# Side-chain changes in a minibinder against ribosomal RNA large subunit methyltransferase H

The starting design is a 64-residue minibinder that rests its second and third helices, and the loop between them, on a largely helical surface of ribosomal RNA large subunit methyltransferase H.

Target: MNITLITVGKLKEKYLKDAVNEYAKRLQKYCKLNIIELQDEKTPEKASLKEEKLIKEKEGEKILSSIKDNSYVVSMDLKGKMFSSEEFSAFIDDLGVRGNSSIDFVIGGSLGLSDAVLARANYKLCFSKMTFPHQLFRVMLLEQVYRAFRISRGEPYHK

Starting design: NEDDEPMGVLTEEEKRSLAELRAVGEKAGASEAEIEYMAQFLRNAGTPKAFKIMFKVFVNYLSQ

Backbone model:
């Protein structure tokens, strides 16, 4: 199974880069992981709603260009379906059983995802109603993907 | 491989790490909901190594 994480914004802090690298190492035995970091657009400190929409649209164009034609696209969105770790594991497994060999997880920049990206998404997912910075959120998503494979392989996650 | 060992009952070190996370979060002015979410995220880590990784991530984030 191929998993691609498409993100807007580059990691700046060493502790975040180290965490991403550790999860990439752990995921190697479960899937082929690719991480695509797209350059974010500059956001004015007091951007209008119109300016914010244009920024999201520009970032969205870069995201759409990075999505492979046959990928199942999961957008990370506060309005998305909330999953337990067990439900998320079953979701990934079911996609593989149904013949989806490539899953793209999409994380927008600080302003979120454009309407065009949301329309392309096959599924909208929410881990938490809380808002975290997108750089922290990508590390959290990688942990959730790691958990999902641990669960599906019968490698217990104690409860 | 030690890195792939499942999470068991939390060690005393991991319990101390959870207490430290709360202290750091409170000092940083993080909401109770944010602190509890991070704490639960750590309790549910897939391995002891994942716990350590995410603990460092959360503490560094809160200390900015």
């Amino acid at each position: 199974m191929n998993i691609t994480l498409i993100t807007v914004g580059k990691l700046k802090e060493k502790y975040l880069k180290d965490a991403v690298n550790e999860y990439a190492k752990r995921l190697q035995k479960y899937c082929k992981l690719n991480i695509i970091e797209l350059q974010d657009e500059k956001t004015p400190e007091k951007a209008s709603l119109k300016e914010e929409k244009l920024i999201k649209e520009k970032e969205g164009e870069k995201i759409l260009s990075s999505i492979k034609d046959n990928s199942y696209v999961v957008s990370m969105d506060l309005k998305g379906k909330m999953f337990s770790s067990e439900e998320f594991s079953a979701f990934i497994d079911d996609l593989g059983v149904r013949g989806n060999s490539s899953i793209d997880f999409v994380i927008g920049g600080s302003l979120g995802l454009s309407d065009a990206v949301l329309a392309r998404a096959n599924y909208k997912l929410c881990f938490s109603k809380m808002t975290f910075p997108h750089q922290l959120f990508r590390v959290m998503l990688l942990e959730q993907v790691y958990r999902a494979f641990r669960i599906s392989r019968g490698e217990p996650y104690h409860k | 491989n030690e890195d792939d060992e499942p999470m068991g009952v939390l060690t005393e070190e991991e319990k101390r790490s959870l207490a430290e996370l709360r202290a750091v979060g409170e000092k940083a002015g993080a909401s109770e909901a944010e602190i509890e979410y991070m704490a639960q995220f750590l309790r549910n880590a897939g391995t002891p190594k994942a716990f350590k990784i995410m603990f460092k991530v959360f503490v560094n984030y809160l200390s900015q």

On binder helix 2, E34 and Y37 cover target M130 and F132, while F41 lies against target M140 and E143. The following loop meets target E143, Y146 and Y157. On helix 3, I53 and M54 share target Y23, F58 and Y61 share target L136, and V57 and N60 touch target Y15.

All structures and binding outcomes here are computed, not measured. Each mutant is made from and compared with the reference, the best design so far.

## 1. F41H

Predicted affinity following F41H turns out much lower. Histidine still touches target E143 but gives up the packing on M140 and the backbone hydrogen bond to R147. A smaller, more polar ring probably covers this patch poorly.

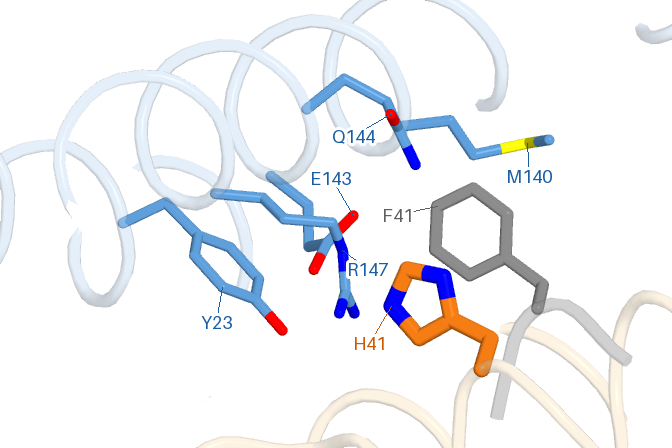
F41H beside target Y23, M140, E143 and R147, with the old side chain gray, the new one orange and the target blue. In every panel, a dashed line is a polar contact in that particular model; the description keeps to bonds found in a majority of the models.

## 2. Q64Y

The binder bearing Q64Y is predicted to stick to the target less well than the reference. The terminal glutamine hydrogen-bonds to target Y15, whereas tyrosine only grazes target E13, apparently too little to replace that bond.

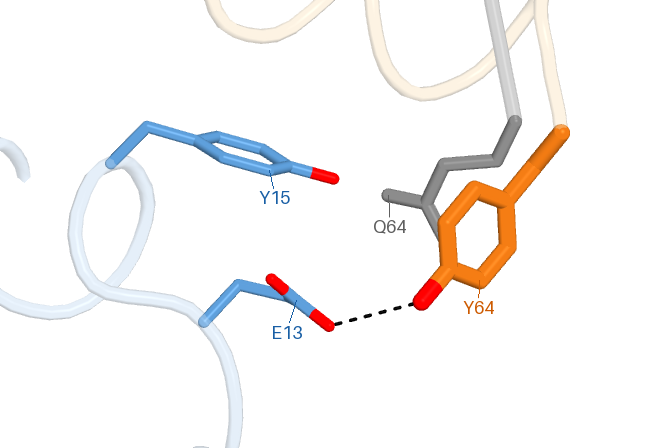
Q64Y with target E13 and Y15.

## 3. F41L

The F41L mutant loses much of its computed affinity. Leucine is hydrophobic but hardly reaches target M140, E143 and Q144, and the backbone hydrogen bonds from binder positions 41 and 44 to target R147 disappear. Together with F41H, this suggests that the site needs phenylalanine's shape as well as its nonpolar character.

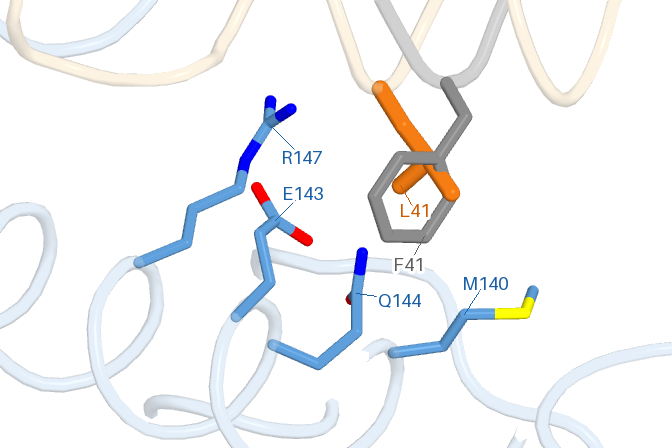
F41L with target M140, E143, Q144 and R147.

## 4. A45W

For A45W, the modelled result is a large loss of binding relative to the reference. The loop alanine makes a backbone hydrogen bond to target Y157, while tryptophan merely brushes target R147 and Y157. Its bulk may unseat the loop.

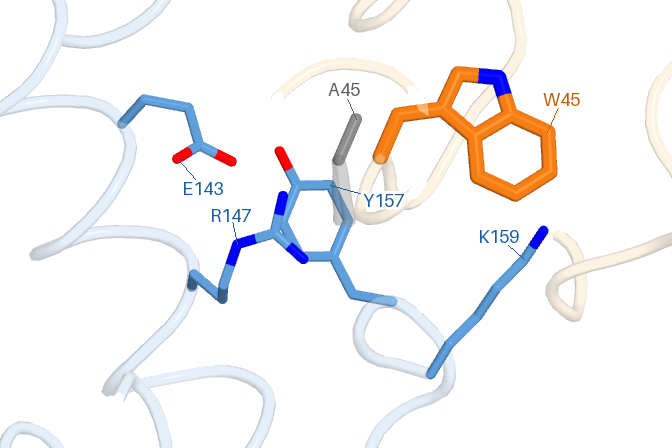
A45W with target E143, R147, Y157 and K159.

## 5. N44L

Following N44L, the complex shows impaired predicted binding. Leucine keeps the backbone hydrogen bond to target R147, so the local contact does not explain the loss. Looser packing elsewhere, including that of binder F58 on target M140, may contribute.

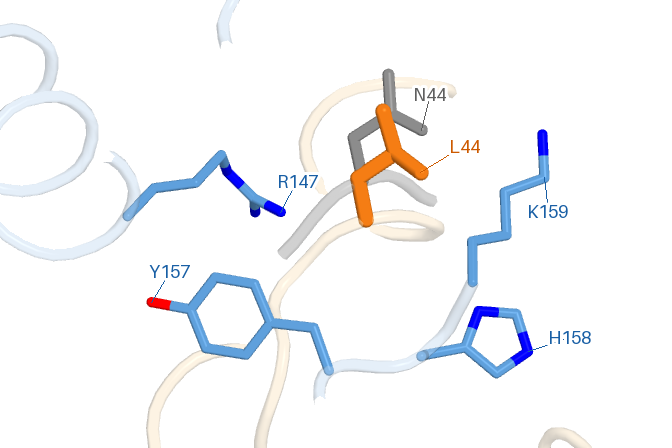
N44L with target R147, Y157, H158 and K159.

## 6. A33I/M54W

Computed affinity after A33I/M54W is far lower. Binder I33 packs against target M130, which alanine scarcely reaches. W54 keeps methionine's contacts with target Y23 and V139, adding M140, E143 and a hydrogen bond to Y23. However, binder Y37 leaves target S128 and M140. Added bulk may disturb existing packing, though neither change can be blamed alone.

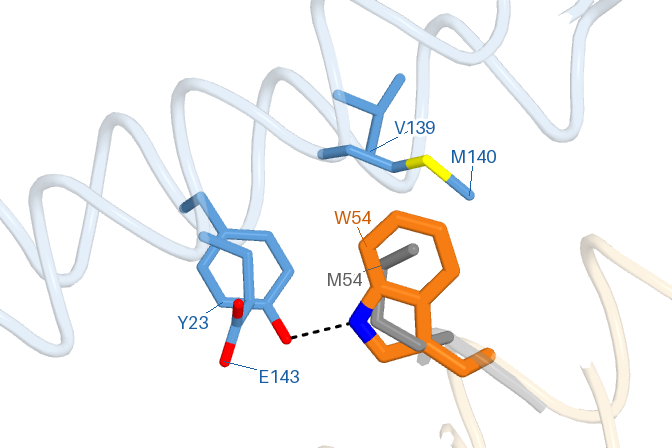
M54W with target Y23, V139, M140 and E143.

## 7. R43F

The binder bearing R43F is expected to hold the target more weakly than the reference. Neither side chain at this helix 2 position makes a lasting target contact, so direct interactions do not account for the result.

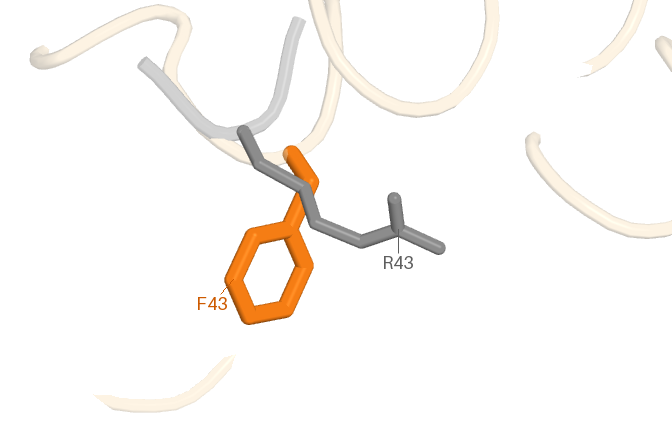
R43F, with no target residue near enough to be drawn.

## 8. Y61W

The Y61W mutant loses predicted affinity. Both rings rest on target P133 and L136, leaving no clear local cause. Elsewhere, binder I53 loses its contact with target Y23, and binder D4 its backbone hydrogen bond to target R150.

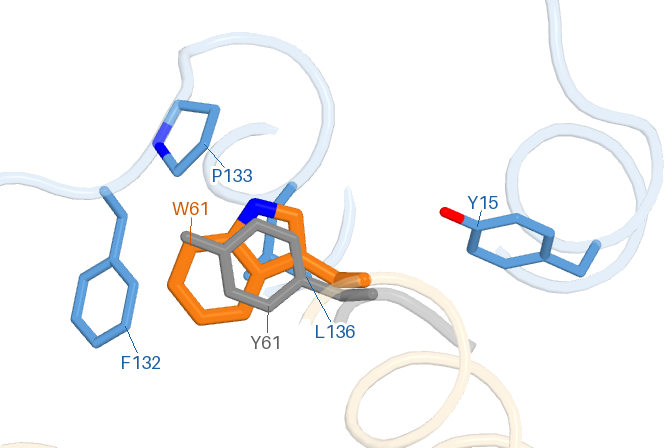
Y61W with target Y15, F132, P133 and L136.

## 9. Y37A/N44D

For Y37A/N44D, computed binding falls below that of the reference. Alanine removes the tyrosine's packing across target S128, M130, F132 and M140. Aspartate keeps the backbone hydrogen bond to target R147 and adds a salt bridge to it. The lost ring plausibly outweighs the new charge pair, but the changes are not tested separately.

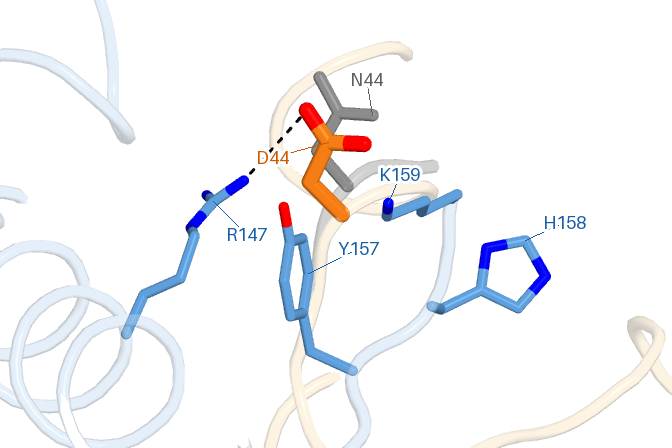
N44D with target R147, Y157, H158 and K159.

## 10. F41H/I53S

Following F41H/I53S, predicted binding is severely impaired. The mutant cannot be placed reliably on the target, so its contacts are unknown. F41H is already damaging alone, and serine removes the nonpolar bulk that binder I53 sets against target A19, E22 and Y23, which may add to the harm.

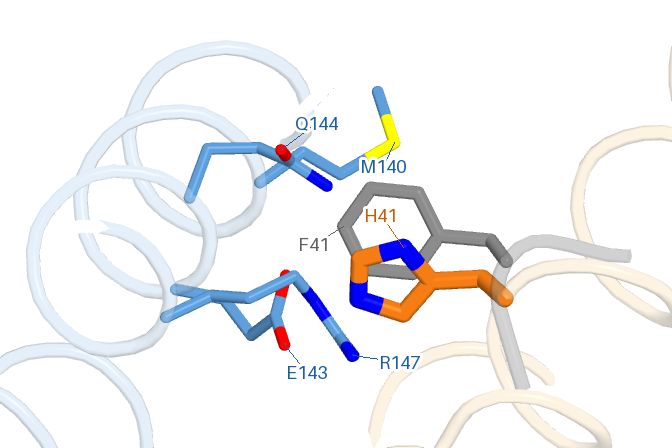
F41H with target M140, E143, Q144 and R147.

## 11. E34F/F41Y

Modelled affinity following E34F/F41Y turns out much lower. In the reference, binder E34 lies on target M130 and F132, and F41 on target M140 and E143, but the mutant has no dependable binding geometry. An added hydroxyl may fit poorly at position 41, although E34F could equally be responsible.

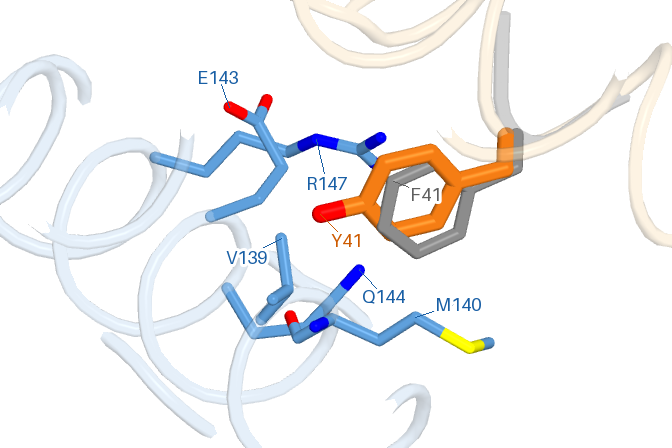
F41Y, overlaid on the reference pose, with target V139, M140, E143, Q144 and R147.

## 12. T47D

The binder bearing T47D is predicted to stick better and becomes the reference. Threonine's packing on target Y146 gives way to a salt bridge between aspartate and target R26, the likely source of the gain. Binder K49 also pairs with target E22, but that bridge appears in several weaker mutants too.

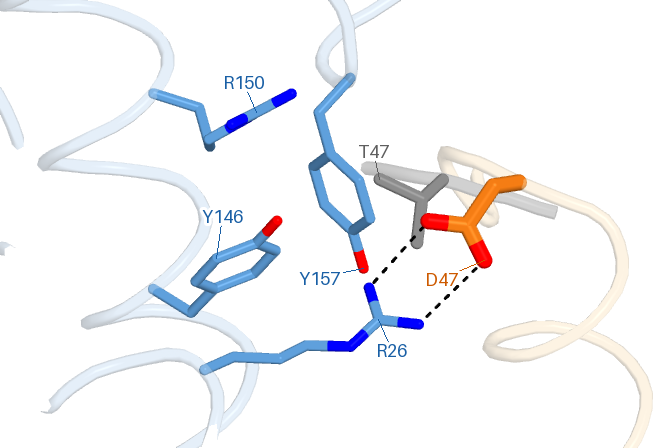
T47D with target R26, Y146, R150 and Y157.

## 13. M54V

The M54V mutant loses computed affinity. Valine retains target Y23 but no longer reaches V139. Methionine's long, flexible chain seems better able to span this hydrophobic patch, and branched valine is also generally less favorable in a helix.

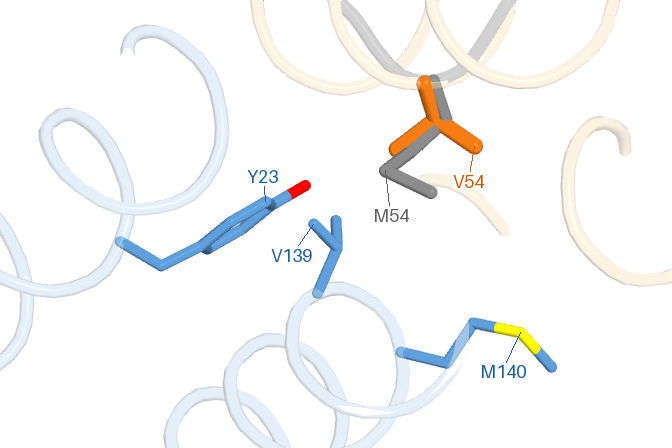
M54V with target Y23, V139 and M140.

## 14. Y61W

For Y61W, now made alongside D47, the prediction is binding roughly on a par with the reference, and the change is not kept. Tryptophan preserves the contacts with target P133 and L136 and adds Q135. The larger ring thus offers no advantage in either background.

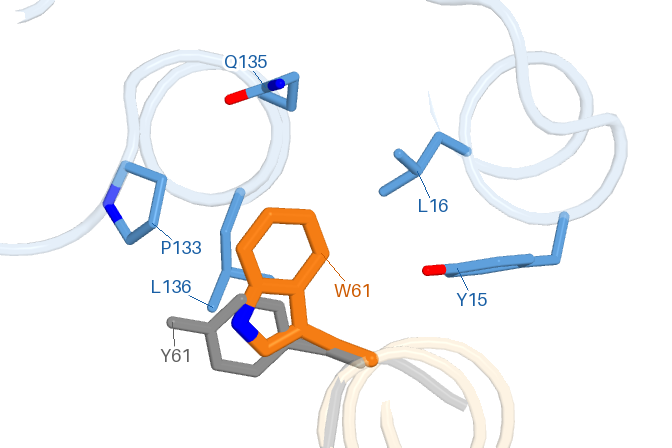
Y61W with target Y15, L16, P133, Q135 and L136.

## 15. K49R

Following K49R, the complex shows improved predicted binding, and the change is carried forward. Arginine keeps lysine's salt bridge to target E22 while shifting its packing from E22 to R26. Binder F41 also gains contact with target Q144. The broad guanidinium group may seat this end of helix 3 better, despite the like charge of target R26.

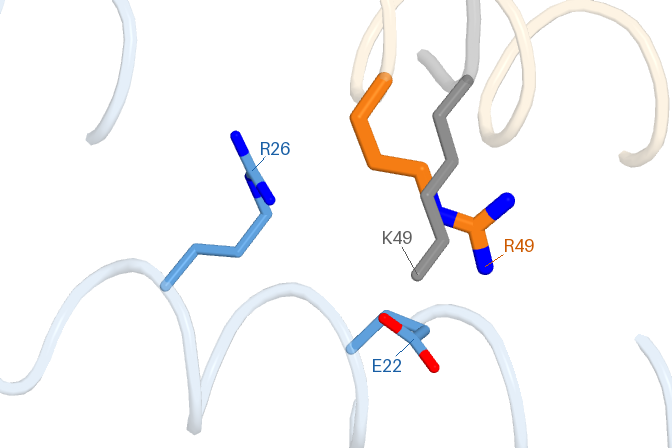
K49R with target E22 and R26.

## 16. D47E

Predicted affinity after D47E is lower. In the current reference, binder D47 forms a salt bridge with target R26 and both hydrogen-bonds to and packs against Y146. Glutamate does the same, so the contacts leave the loss unexplained. Its longer chain may be costlier to hold in place.

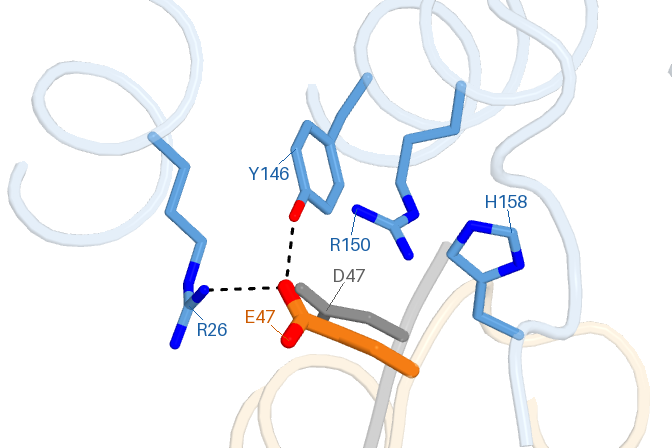
D47E with target R26, Y146, R150 and H158.

## 17. G46A/A50S

The binder bearing G46A/A50S is expected to bind more tightly and becomes the reference. A46 keeps glycine's backbone hydrogen bond to target E143 and adds packing against Y146, R147 and R150. S50 trades alanine's contact with target Y146 for a hydrogen bond to E143, and binder D47 gains a salt bridge to target R150. The loop appears to fit more closely, but the credit cannot be divided between the changes.

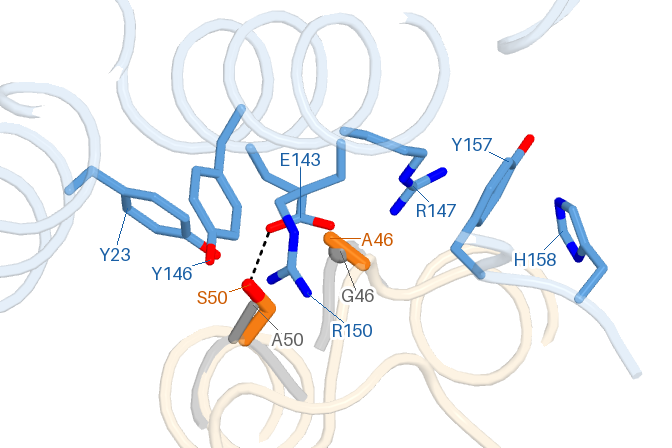
G46A/A50S with target Y23, E143, Y146, R147 and R150.

## 18. N44M

The N44M mutant keeps about the same modelled affinity and is not adopted. The hydrogen bond to target R147 persists, consistent with its backbone character. Methionine adds no steady contact, and binder E34 and A46 lose their packing on target F132 and R150, respectively.

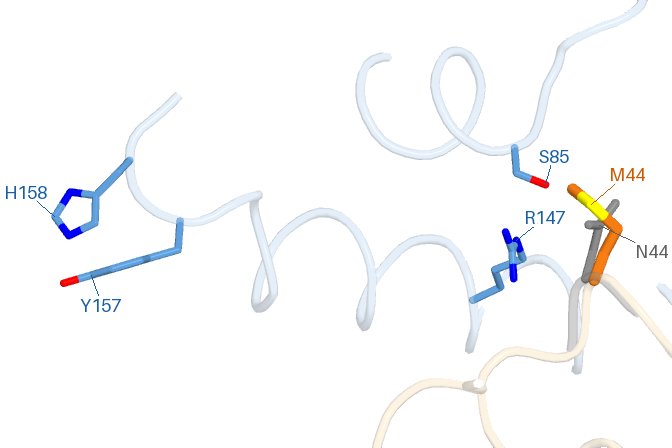
N44M with target S85, R147, Y157 and H158.

## The final design

The best design carries G46A/T47D/K49R/A50S. It is predicted to bind far better than the starting design, with a confidently modelled interface.

Final design: NEDDEPMGVLTEEEKRSLAELRAVGEKAGASEAEIEYMAQFLRNAADPRSFKIMFKVFVNYLSQ

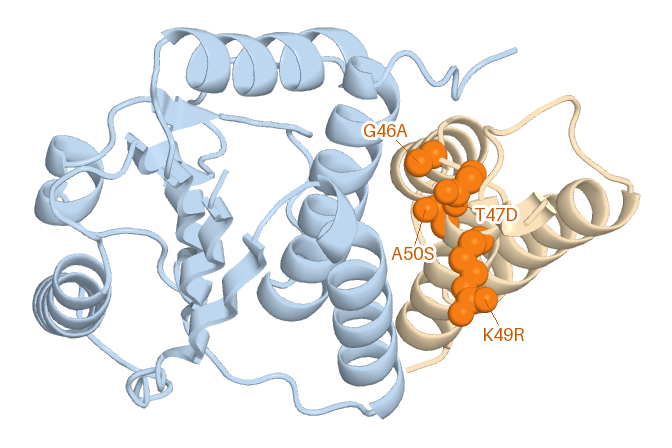
The final complex, with the target pale blue, the binder pale orange and the side chains that differ from the start as orange spheres.

## What the target wants from a binder

The predictions favor preserving the hydrophobic center of the interface. Binder position 41 prefers phenylalanine against target M140 and E143, and position 54 suits a flexible methionine spanning target Y23 and V139. Binder Y37 and I53 also supply broad packing, although their replacements are tested only alongside other changes. Tyrosine suffices at position 61, and glutamine at 64 provides a hydrogen bond to target Y15.

The predicted gains cluster in the binder's connecting loop and the start of helix 3. They favor a short acidic side chain at 47 facing target R26 and R150, arginine at 49 facing target E22, and alanine at 46 together with serine at 50 around target E143.

The predictions argue against histidine or leucine at binder position 41, tryptophan at 45, glutamate at 47 and valine at 54. They also discourage adding large hydrophobic side chains simply to make more contact, since no mutant that introduces one improves computed binding.